# Substitutions in a nanobody designed against a BON domain-containing protein

## The starting design

The target was a BON domain-containing protein from Hyphomicrobiales, possibly just one domain of it, and the binder was a nanobody (VHH). All structures and outcomes here come from computation, and no affinity was measured.

Target sequence: MADVNEVERALADAIEKRMLEGAGKLSGVKTVDGVVQVTFLGVTDDAHVFDTLSGALLDLRILLEVQPDLDVKIRRK

Starting nanobody: QVQLVESGGGLVQAGDSLRVSCAGSGFISRIFAMGWFRQAPGKEREFVASILIYDLTDYADSVRGRFTISRDNAESMMYLQMNSLKPEDTAVYYCAARESFRARVTSEGDYDYWGQGTQVTVSS

Backbone model:
Amino acid sequence: MADVNEVERALADAIEKRMLEGAGKLSGVKTVDGVVQVTFLGVTDDAHVFDTLSGALLDLRILLEVQPDLDVKIRRK
Amino acid sequence: QVQLVESGGGLVQAGDSLRVSCAGSGFISRIFAMGWFRQAPGKEREFVASILIYDLTDYADSVRGRFTISRDNAESMMYLQMNSLKPEDTAVYYCAARESFRARVTSEGDYDYWGQGTQVTVSS
Repeated sequence: MADVNEVERALADAIEKRMLEGAGKLSGVKTVDGVVQVTFLGVTDDAHVFDTLSGALLDLRILLEVQPDLDVKIRRK
Repeated sequence: QVQLVESGGGLVQAGDSLRVSCAGSGFISRIFAMGWFRQAPGKEREFVASILIYDLTDYADSVRGRFTISRDNAESMMYLQMNSLKPEDTAVYYCAARESFRARVTSEGDYDYWGQGTQVTVSS
């Protein structure tokens, strides 16, 4: 099974490649009790944040399929 | 809050086609997956089809090749096109939605929101 730390790093990298300047900022990716929490700061464009995470998840779908119980959620601060 | 309402069910003959629809309200930016389930009389609710972000789809083996799930995010609609219907497809069809991402969403417990269902009856 893929290491949770590998998932966190891969998601952070994929999100940062997609994130538009001014839409918000990725604060971190942390897994708590099987839920990968993707935290954004200063969100001004919710649709972009959703699309960015969605694209990152698609890029990493093979890695995520080996952890079928792992949930990924957006957090906003 | 997400609310789901199914429509388009009815009585058809074996071999016919029917399209059922699911109208959603609430935040589209919170829904990573949607799906269709069905429940025949005396049976447990079973998975039919799912659609993830970027239109990644999955189907139960019993409907693969006959049913097509699709969605229109702009209108907050999801559809199930059912072709070559058989009497065993008779069931109440439910749409469902999931707020978080998960790679496989084929179980009833994977979904957070449910509609009330629409009846599809296929006579022989």

Residues are numbered sequentially along each chain, without an antibody numbering scheme.

The nanobody lay across a helical face of the target and the neighbouring strand. In CDR1, Ser29 rested on target Phe50, and Phe32 on Phe50, Leu53, Leu57 and Ile74. In CDR2, Ile53 and Tyr54 covered the helix between target Phe50 and Leu58. CDR3 followed the strand and the loop before it, with Phe101 against target Leu57, Leu64 and Val72, and with Arg98 and Arg102 reaching target aspartates.

Each round made one substitution in the nanobody and compared the variant with the parent, the best design up to that point.

## Round 1: F32W

F32W enlarged the ring that sat among target Phe50, Leu53, Leu57 and Ile74. The resulting nanobody was predicted to be a looser binder than the parent. It could not be placed reliably on the target, perhaps because the indole was too bulky for that hydrophobic site.

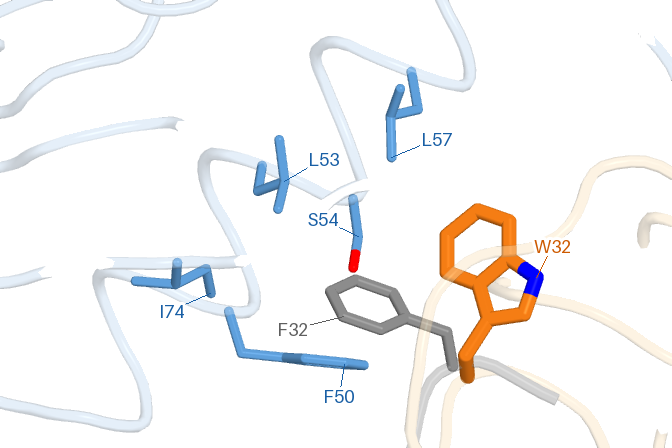
F32W near target Phe50, Leu53, Leu57 and Ile74, with the old side chain gray, the new one orange and target residues blue. Throughout, dashed lines are the polar contacts of just the one model drawn; a bond that most other predictions lack is treated as absent in the text.

## Round 2: I53A

I53A shortened a side chain that lay against target Phe50, Ser54 and Leu57. Predicted engagement of the target waned, and the binding position became uncertain. A lone methyl group probably could not cover the helix surface as isoleucine had.

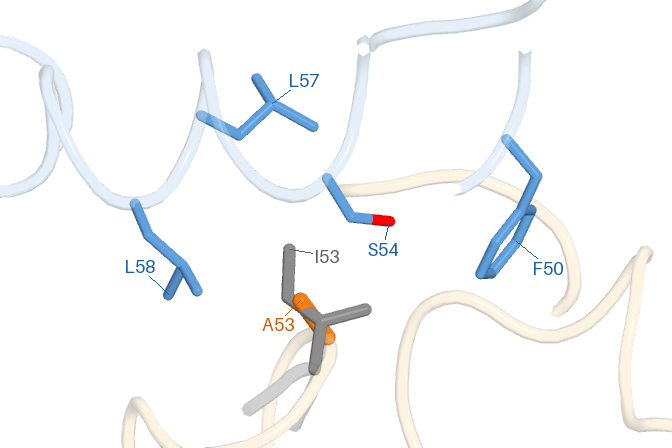
I53A with target Phe50, Ser54, Leu57 and Leu58.

## Round 3: R98T

R98T replaced the arginine that formed a salt bridge with target Asp71. The modelled complex weakened greatly, and no dependable arrangement emerged. Threonine is short and neutral, so losing the charge pair was a likely cause.

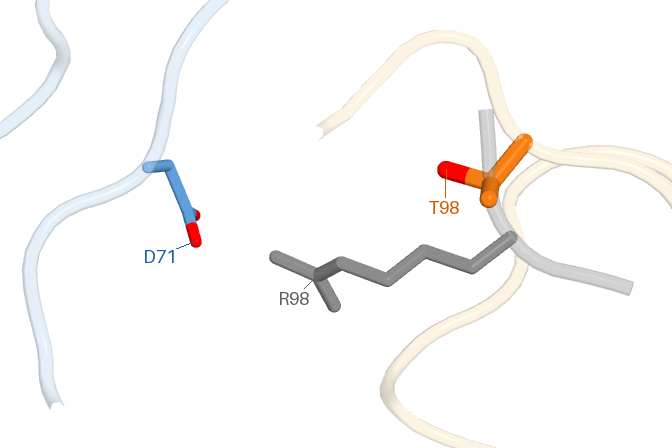
R98T with target Asp71.

## Round 4: R104S

R104S changed a CDR3 residue that only grazed target Pro68. The prediction was reduced binding, with the nanobody's placement in doubt. So faint a contact hardly explains this, although arginine's charge may have suited the acidic surroundings.

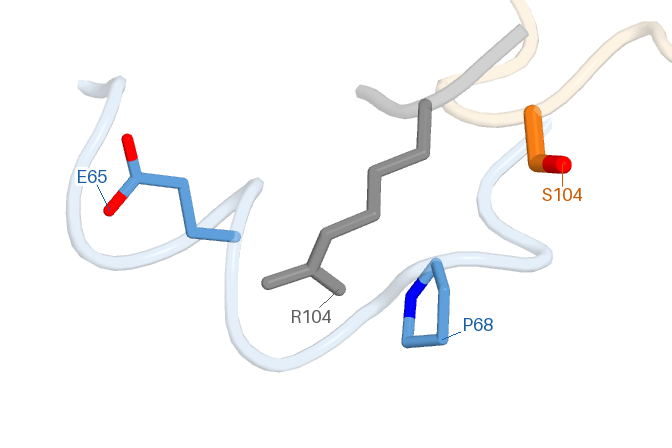
R104S with target Glu65 and Pro68.

## Round 5: S100W

S100W put a large aromatic group where serine had rested against target Lys73. This variant was computed to be a far looser binder than the parent and had no trustworthy pose. Tryptophan may have crowded the place where CDR3 ran close to the target strand.

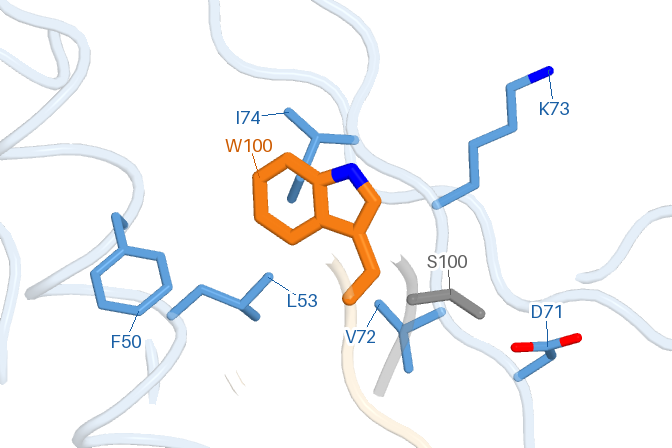
S100W with target Phe50, Leu53 and the stretch from Asp71 to Ile74.

## Round 6: F32N

F32N exchanged the ring touching target Phe50, Leu53, Leu57 and Ile74 for a small amide. Predicted engagement fell sharply, and the complex could not be modelled with confidence. Asparagine presumably neither filled the site nor matched its nonpolar character.

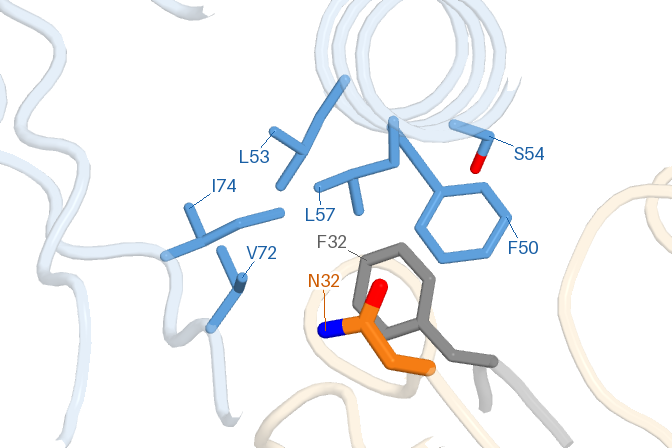
F32N with target Phe50, Leu53, Leu57, Val72 and Ile74.

## Round 7: D58N

D58N neutralized a CDR2 aspartate that had no consistent contact with the target. Owing to this substitution, the modelled complex strengthened, and the variant became the parent.

Asn58 made no consistent contact either, but CDR3 shifted. Ser100 gained a hydrogen bond to target Asp71, Ala103 settled against target Pro68, and Arg104 formed a backbone hydrogen bond with that proline. Arg102 gave up its hydrogen bond to Pro68 and its salt bridge with Asp71. The effect seemed indirect, and the contacts do not show how it arose.

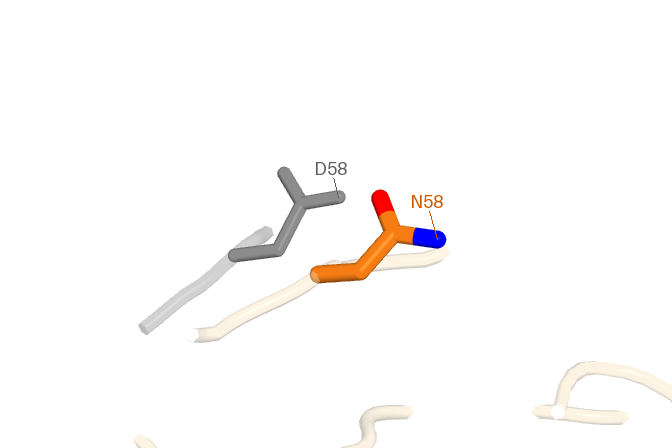
D58N, with no target residue close enough to be drawn.

## Round 8: L56E

L56E placed a carboxylate where leucine had leaned on target Arg61. The prediction was enhanced binding, and the substitution was carried forward with D58N.

Glu56 formed a salt bridge with Arg61, which probably outweighed the nearby like charge of target Glu65. Its neighbours also adjusted. Ile53 gained packing on target Phe50 and left Leu57, while Tyr54 moved onto target Leu57 and Arg61, losing its contact with Ser54 and its hydrogen bond to the Gly55 backbone.

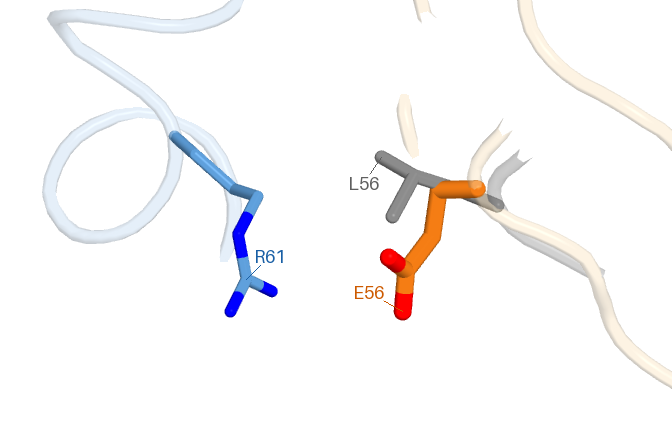
L56E with target Arg61.

## Round 9: Y54Q

Y54Q removed the ring now lying across target Leu57, Leu58 and Arg61. The variant was expected to bind far more loosely than the parent. Gln54 reached only Leu58, which suggested that a broad aromatic face covered this part of the helix better than a flexible polar chain.

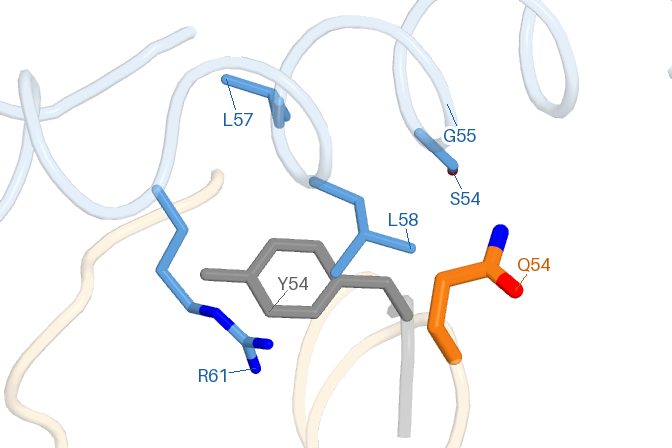
Y54Q with target Ser54, Gly55, Leu57, Leu58 and Arg61.

## Round 10: S29R

S29R lengthened a CDR1 residue that by now only brushed target Phe50. Predicted engagement intensified, and the new parent carried S29R, L56E and D58N.

Arg29 lay along target Ala47, Phe50 and Asp51 and formed a salt bridge with the aspartate. Arginine plausibly served twice here, its aliphatic stem covering the helix and its charged tip finding a partner beyond serine's reach.

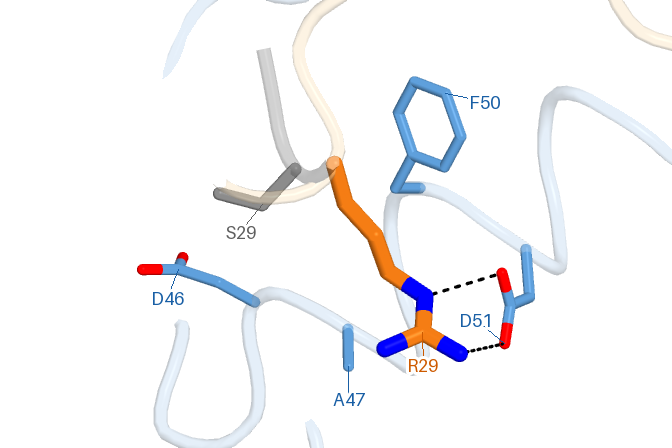
S29R with target Asp46, Ala47, Phe50 and Asp51.

## Round 11: F101V

F101V shrank the residue that packed against target Leu57, Leu64 and Val72 and shared a backbone hydrogen bond with Val72. The computed complex weakened severely and had no reliable geometry. Valine is hydrophobic but was probably too short to span the gap between helix and strand.

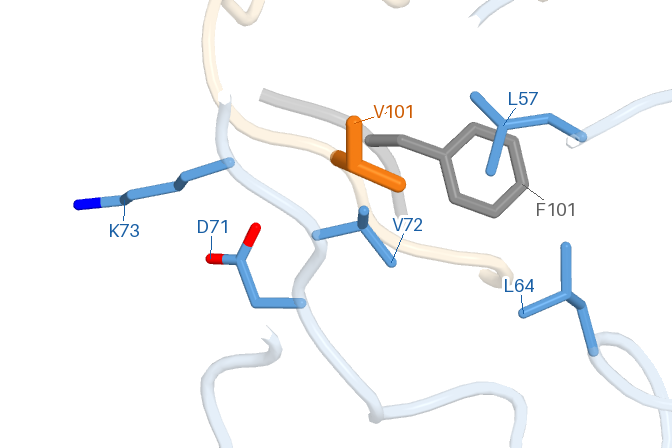
F101V laid onto the parent's pose, with target Leu57, Leu64, Asp71, Val72 and Lys73.

## Round 12: R30N

R30N altered a residue in only glancing contact with target Phe50. The prediction was essentially unchanged binding, and the parent was retained. Asn30 and the backbone of Arg29 gained hydrogen bonds to target Arg76, but Arg29 lost its packing and salt bridge with target Asp51. The gains and losses may have cancelled.

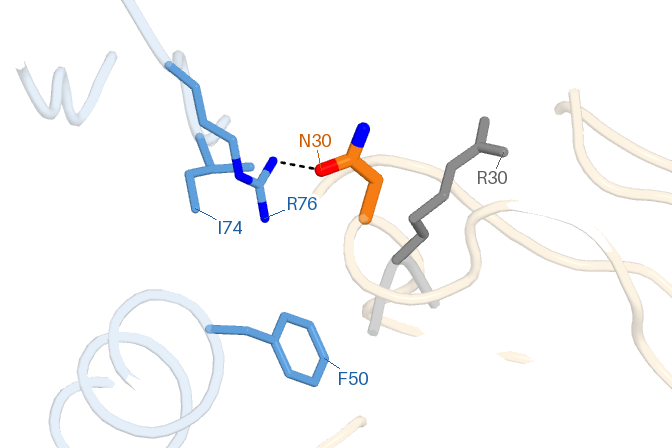
R30N with target Phe50, Ile74 and Arg76.

## Round 13: S100D

S100D replaced the serine that hydrogen-bonded to target Asp71 and touched Lys73. The result was predicted to be a much looser binder, with no well-supported position on the target. Despite the nearby lysine, aspartate probably clashed in charge with Asp71 and could not donate serine's hydrogen bond. Together with S100W, this pointed to a need for a small, neutral side chain.

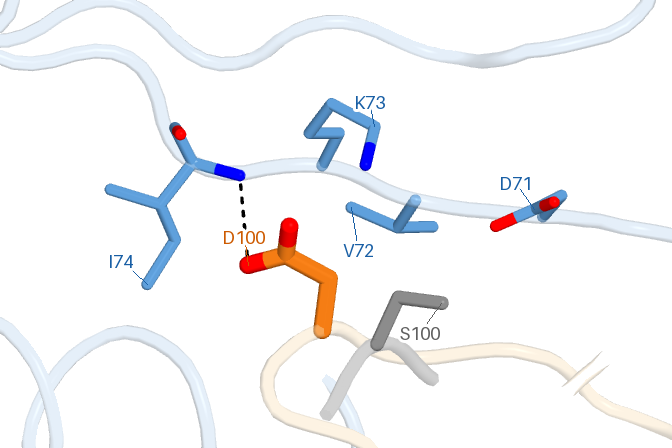
S100D with target Asp71, Val72, Lys73 and Ile74.

## Round 14: A103G

A103G removed the methyl group of a residue that packed on target Glu65 and Pro68 and made a backbone hydrogen bond with Pro68. Modelled engagement waned steeply. Gly103 kept the hydrogen bond but lost the packing, and Arg29 no longer packed on target Asp51. The methyl probably filled a small space, and glycine may also have loosened the loop.

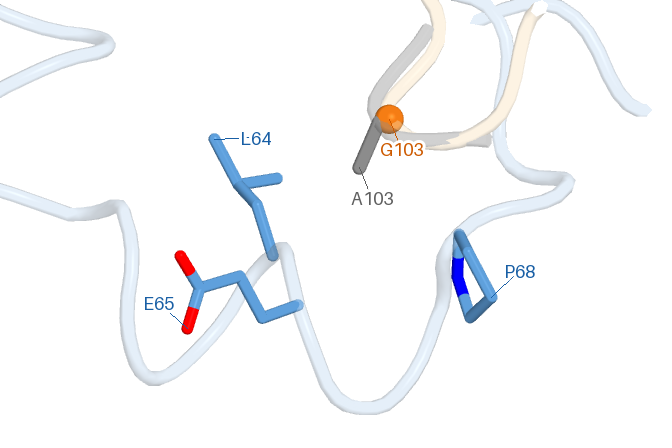
A103G with target Leu64, Glu65 and Pro68.

## Round 15: F32Q

F32Q put a longer amide than asparagine in place of the ring contacting target Phe50, Leu53, Leu57 and Ile74. The predicted complex became much weaker.

Gln32 only skimmed Phe50, Leu53 and Leu57. Elsewhere, Arg30 approached the like charge of target Arg76, and Arg29 lost its packing on target Asp51. Across the variants at position 32, hydrophobic character appeared to matter most and size next, since tryptophan cost less than either amide.

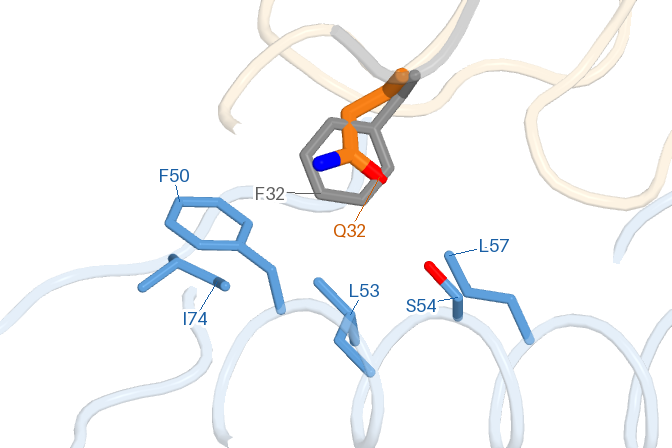
F32Q with target Phe50, Leu53, Ser54, Leu57 and Ile74.

## Round 16: F101N

F101N introduced a polar side chain where phenylalanine had met target Leu57, Leu64 and Val72. The prediction was greatly reduced binding, and the pose was unresolved. Like valine, asparagine probably left the site underfilled, with the added cost of an amide among nonpolar groups.

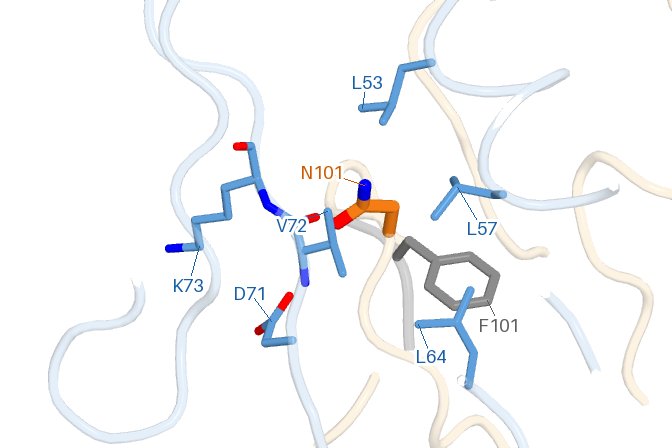
F101N laid onto the parent's pose, with target Leu53, Leu57, Leu64, Asp71, Val72 and Lys73.

## Round 17: R104A

R104A truncated an arginine that, in this parent, packed on target Pro68, shared a backbone hydrogen bond with it and formed a salt bridge with Asp69. The variant was computed to bind far more loosely and could not be positioned with confidence. Alanine, like serine earlier, lacked the length and charge that seemed to suit this acidic loop.

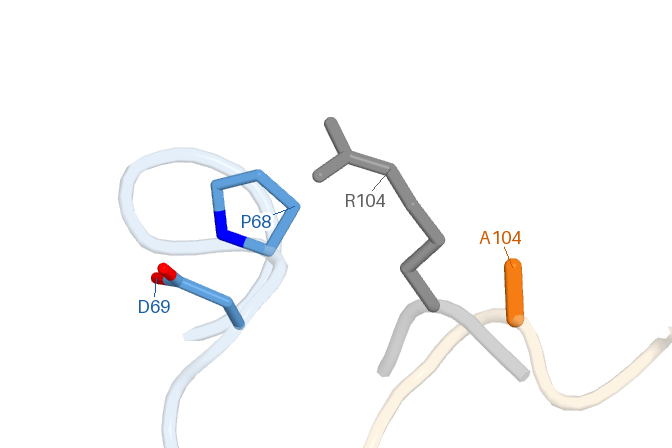
R104A with target Pro68 and Asp69.

## Round 18: A103P

A103P put a ring into the backbone where alanine had touched target Glu65 and Pro68 and hydrogen-bonded to the latter. Predicted engagement dropped heavily.

Pro103 packed on target Leu64 and Glu65 but lost Pro68. The hydrogen bonds from Arg102 and Arg104 to the backbones of target Asp69 and Pro68 also vanished, as did the packing of Arg29 on target Asp51. Proline lacks an amide hydrogen and restricts the chain, so it probably disrupted the pairing of the loops. Glycine had kept its backbone bond and still fared poorly, suggesting that both packing and backbone geometry mattered.

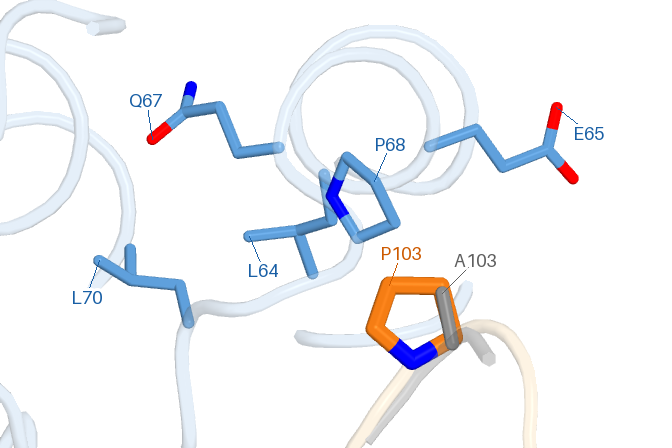
A103P with target Leu64, Glu65, Gln67, Pro68 and Leu70.

## Round 19: F101Y

F101Y added a hydroxyl to the ring lying against target Leu57, Leu64 and Val72. The modelled complex weakened, though less than with valine or asparagine. Tyr101 kept that packing and the backbone hydrogen bond to Val72, and Ile53 regained target Leu57. These contacts do not explain the decline, but burying a hydroxyl in a nonpolar site may have been costly.

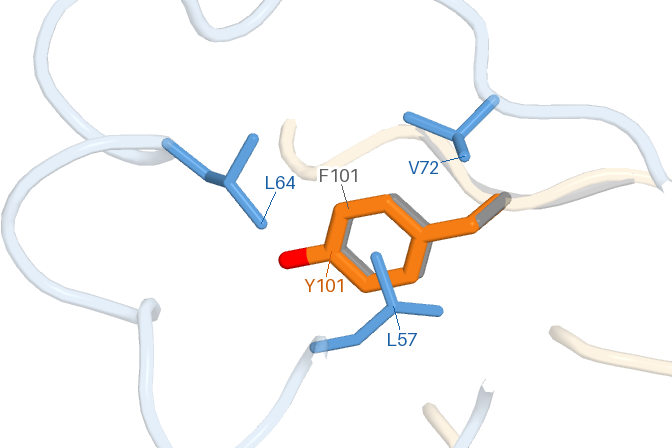
F101Y with target Leu57, Leu64 and Val72.

## The final design

The best design overall was the parent from round 10, carrying S29R, L56E and D58N. It was predicted to bind far better than the starting nanobody, and its interface was modelled with confidence.

Final nanobody: QVQLVESGGGLVQAGDSLRVSCAGSGFIRRIFAMGWFRQAPGKEREFVASILIYDETNYADSVRGRFTISRDNAESMMYLQMNSLKPEDTAVYYCAARESFRARVTSEGDYDYWGQGTQVTVSS

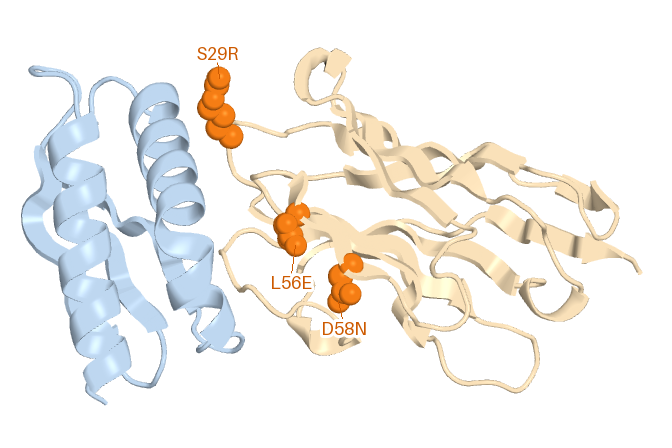
The final complex, with the target pale blue, the nanobody pale orange and the side chains that differ from the start as orange spheres.

## What this target wants from a binder

The predictions favored a closely fitted hydrophobic core. Phenylalanine did best at binder positions 32 and 101, together covering target Phe50, Leu53, Leu57, Leu64, Val72 and Ile74. Ile53 and Tyr54 extended that cover along the helix. Smaller or more polar replacements were disfavored, as were the larger rings tried at 32 and 101.

Around the core, the models favored complementary charges: binder Arg29 with target Asp51, Glu56 with Arg61, Arg98 with Asp71, and Arg102 and Arg104 with Asp69. Asparagine was preferred to aspartate at binder position 58 without a direct contact, while position 30 accepted either arginine or asparagine.

Finally, the predictions favored a CDR3 that lay close along the target's loop and strand, with backbone hydrogen bonds to target Pro68 and Val72, a small hydrogen-bond donor at binder position 100 and alanine at 103. They argued against bulk or negative charge at 100, glycine or proline at 103, and short neutral residues at 98 and 104.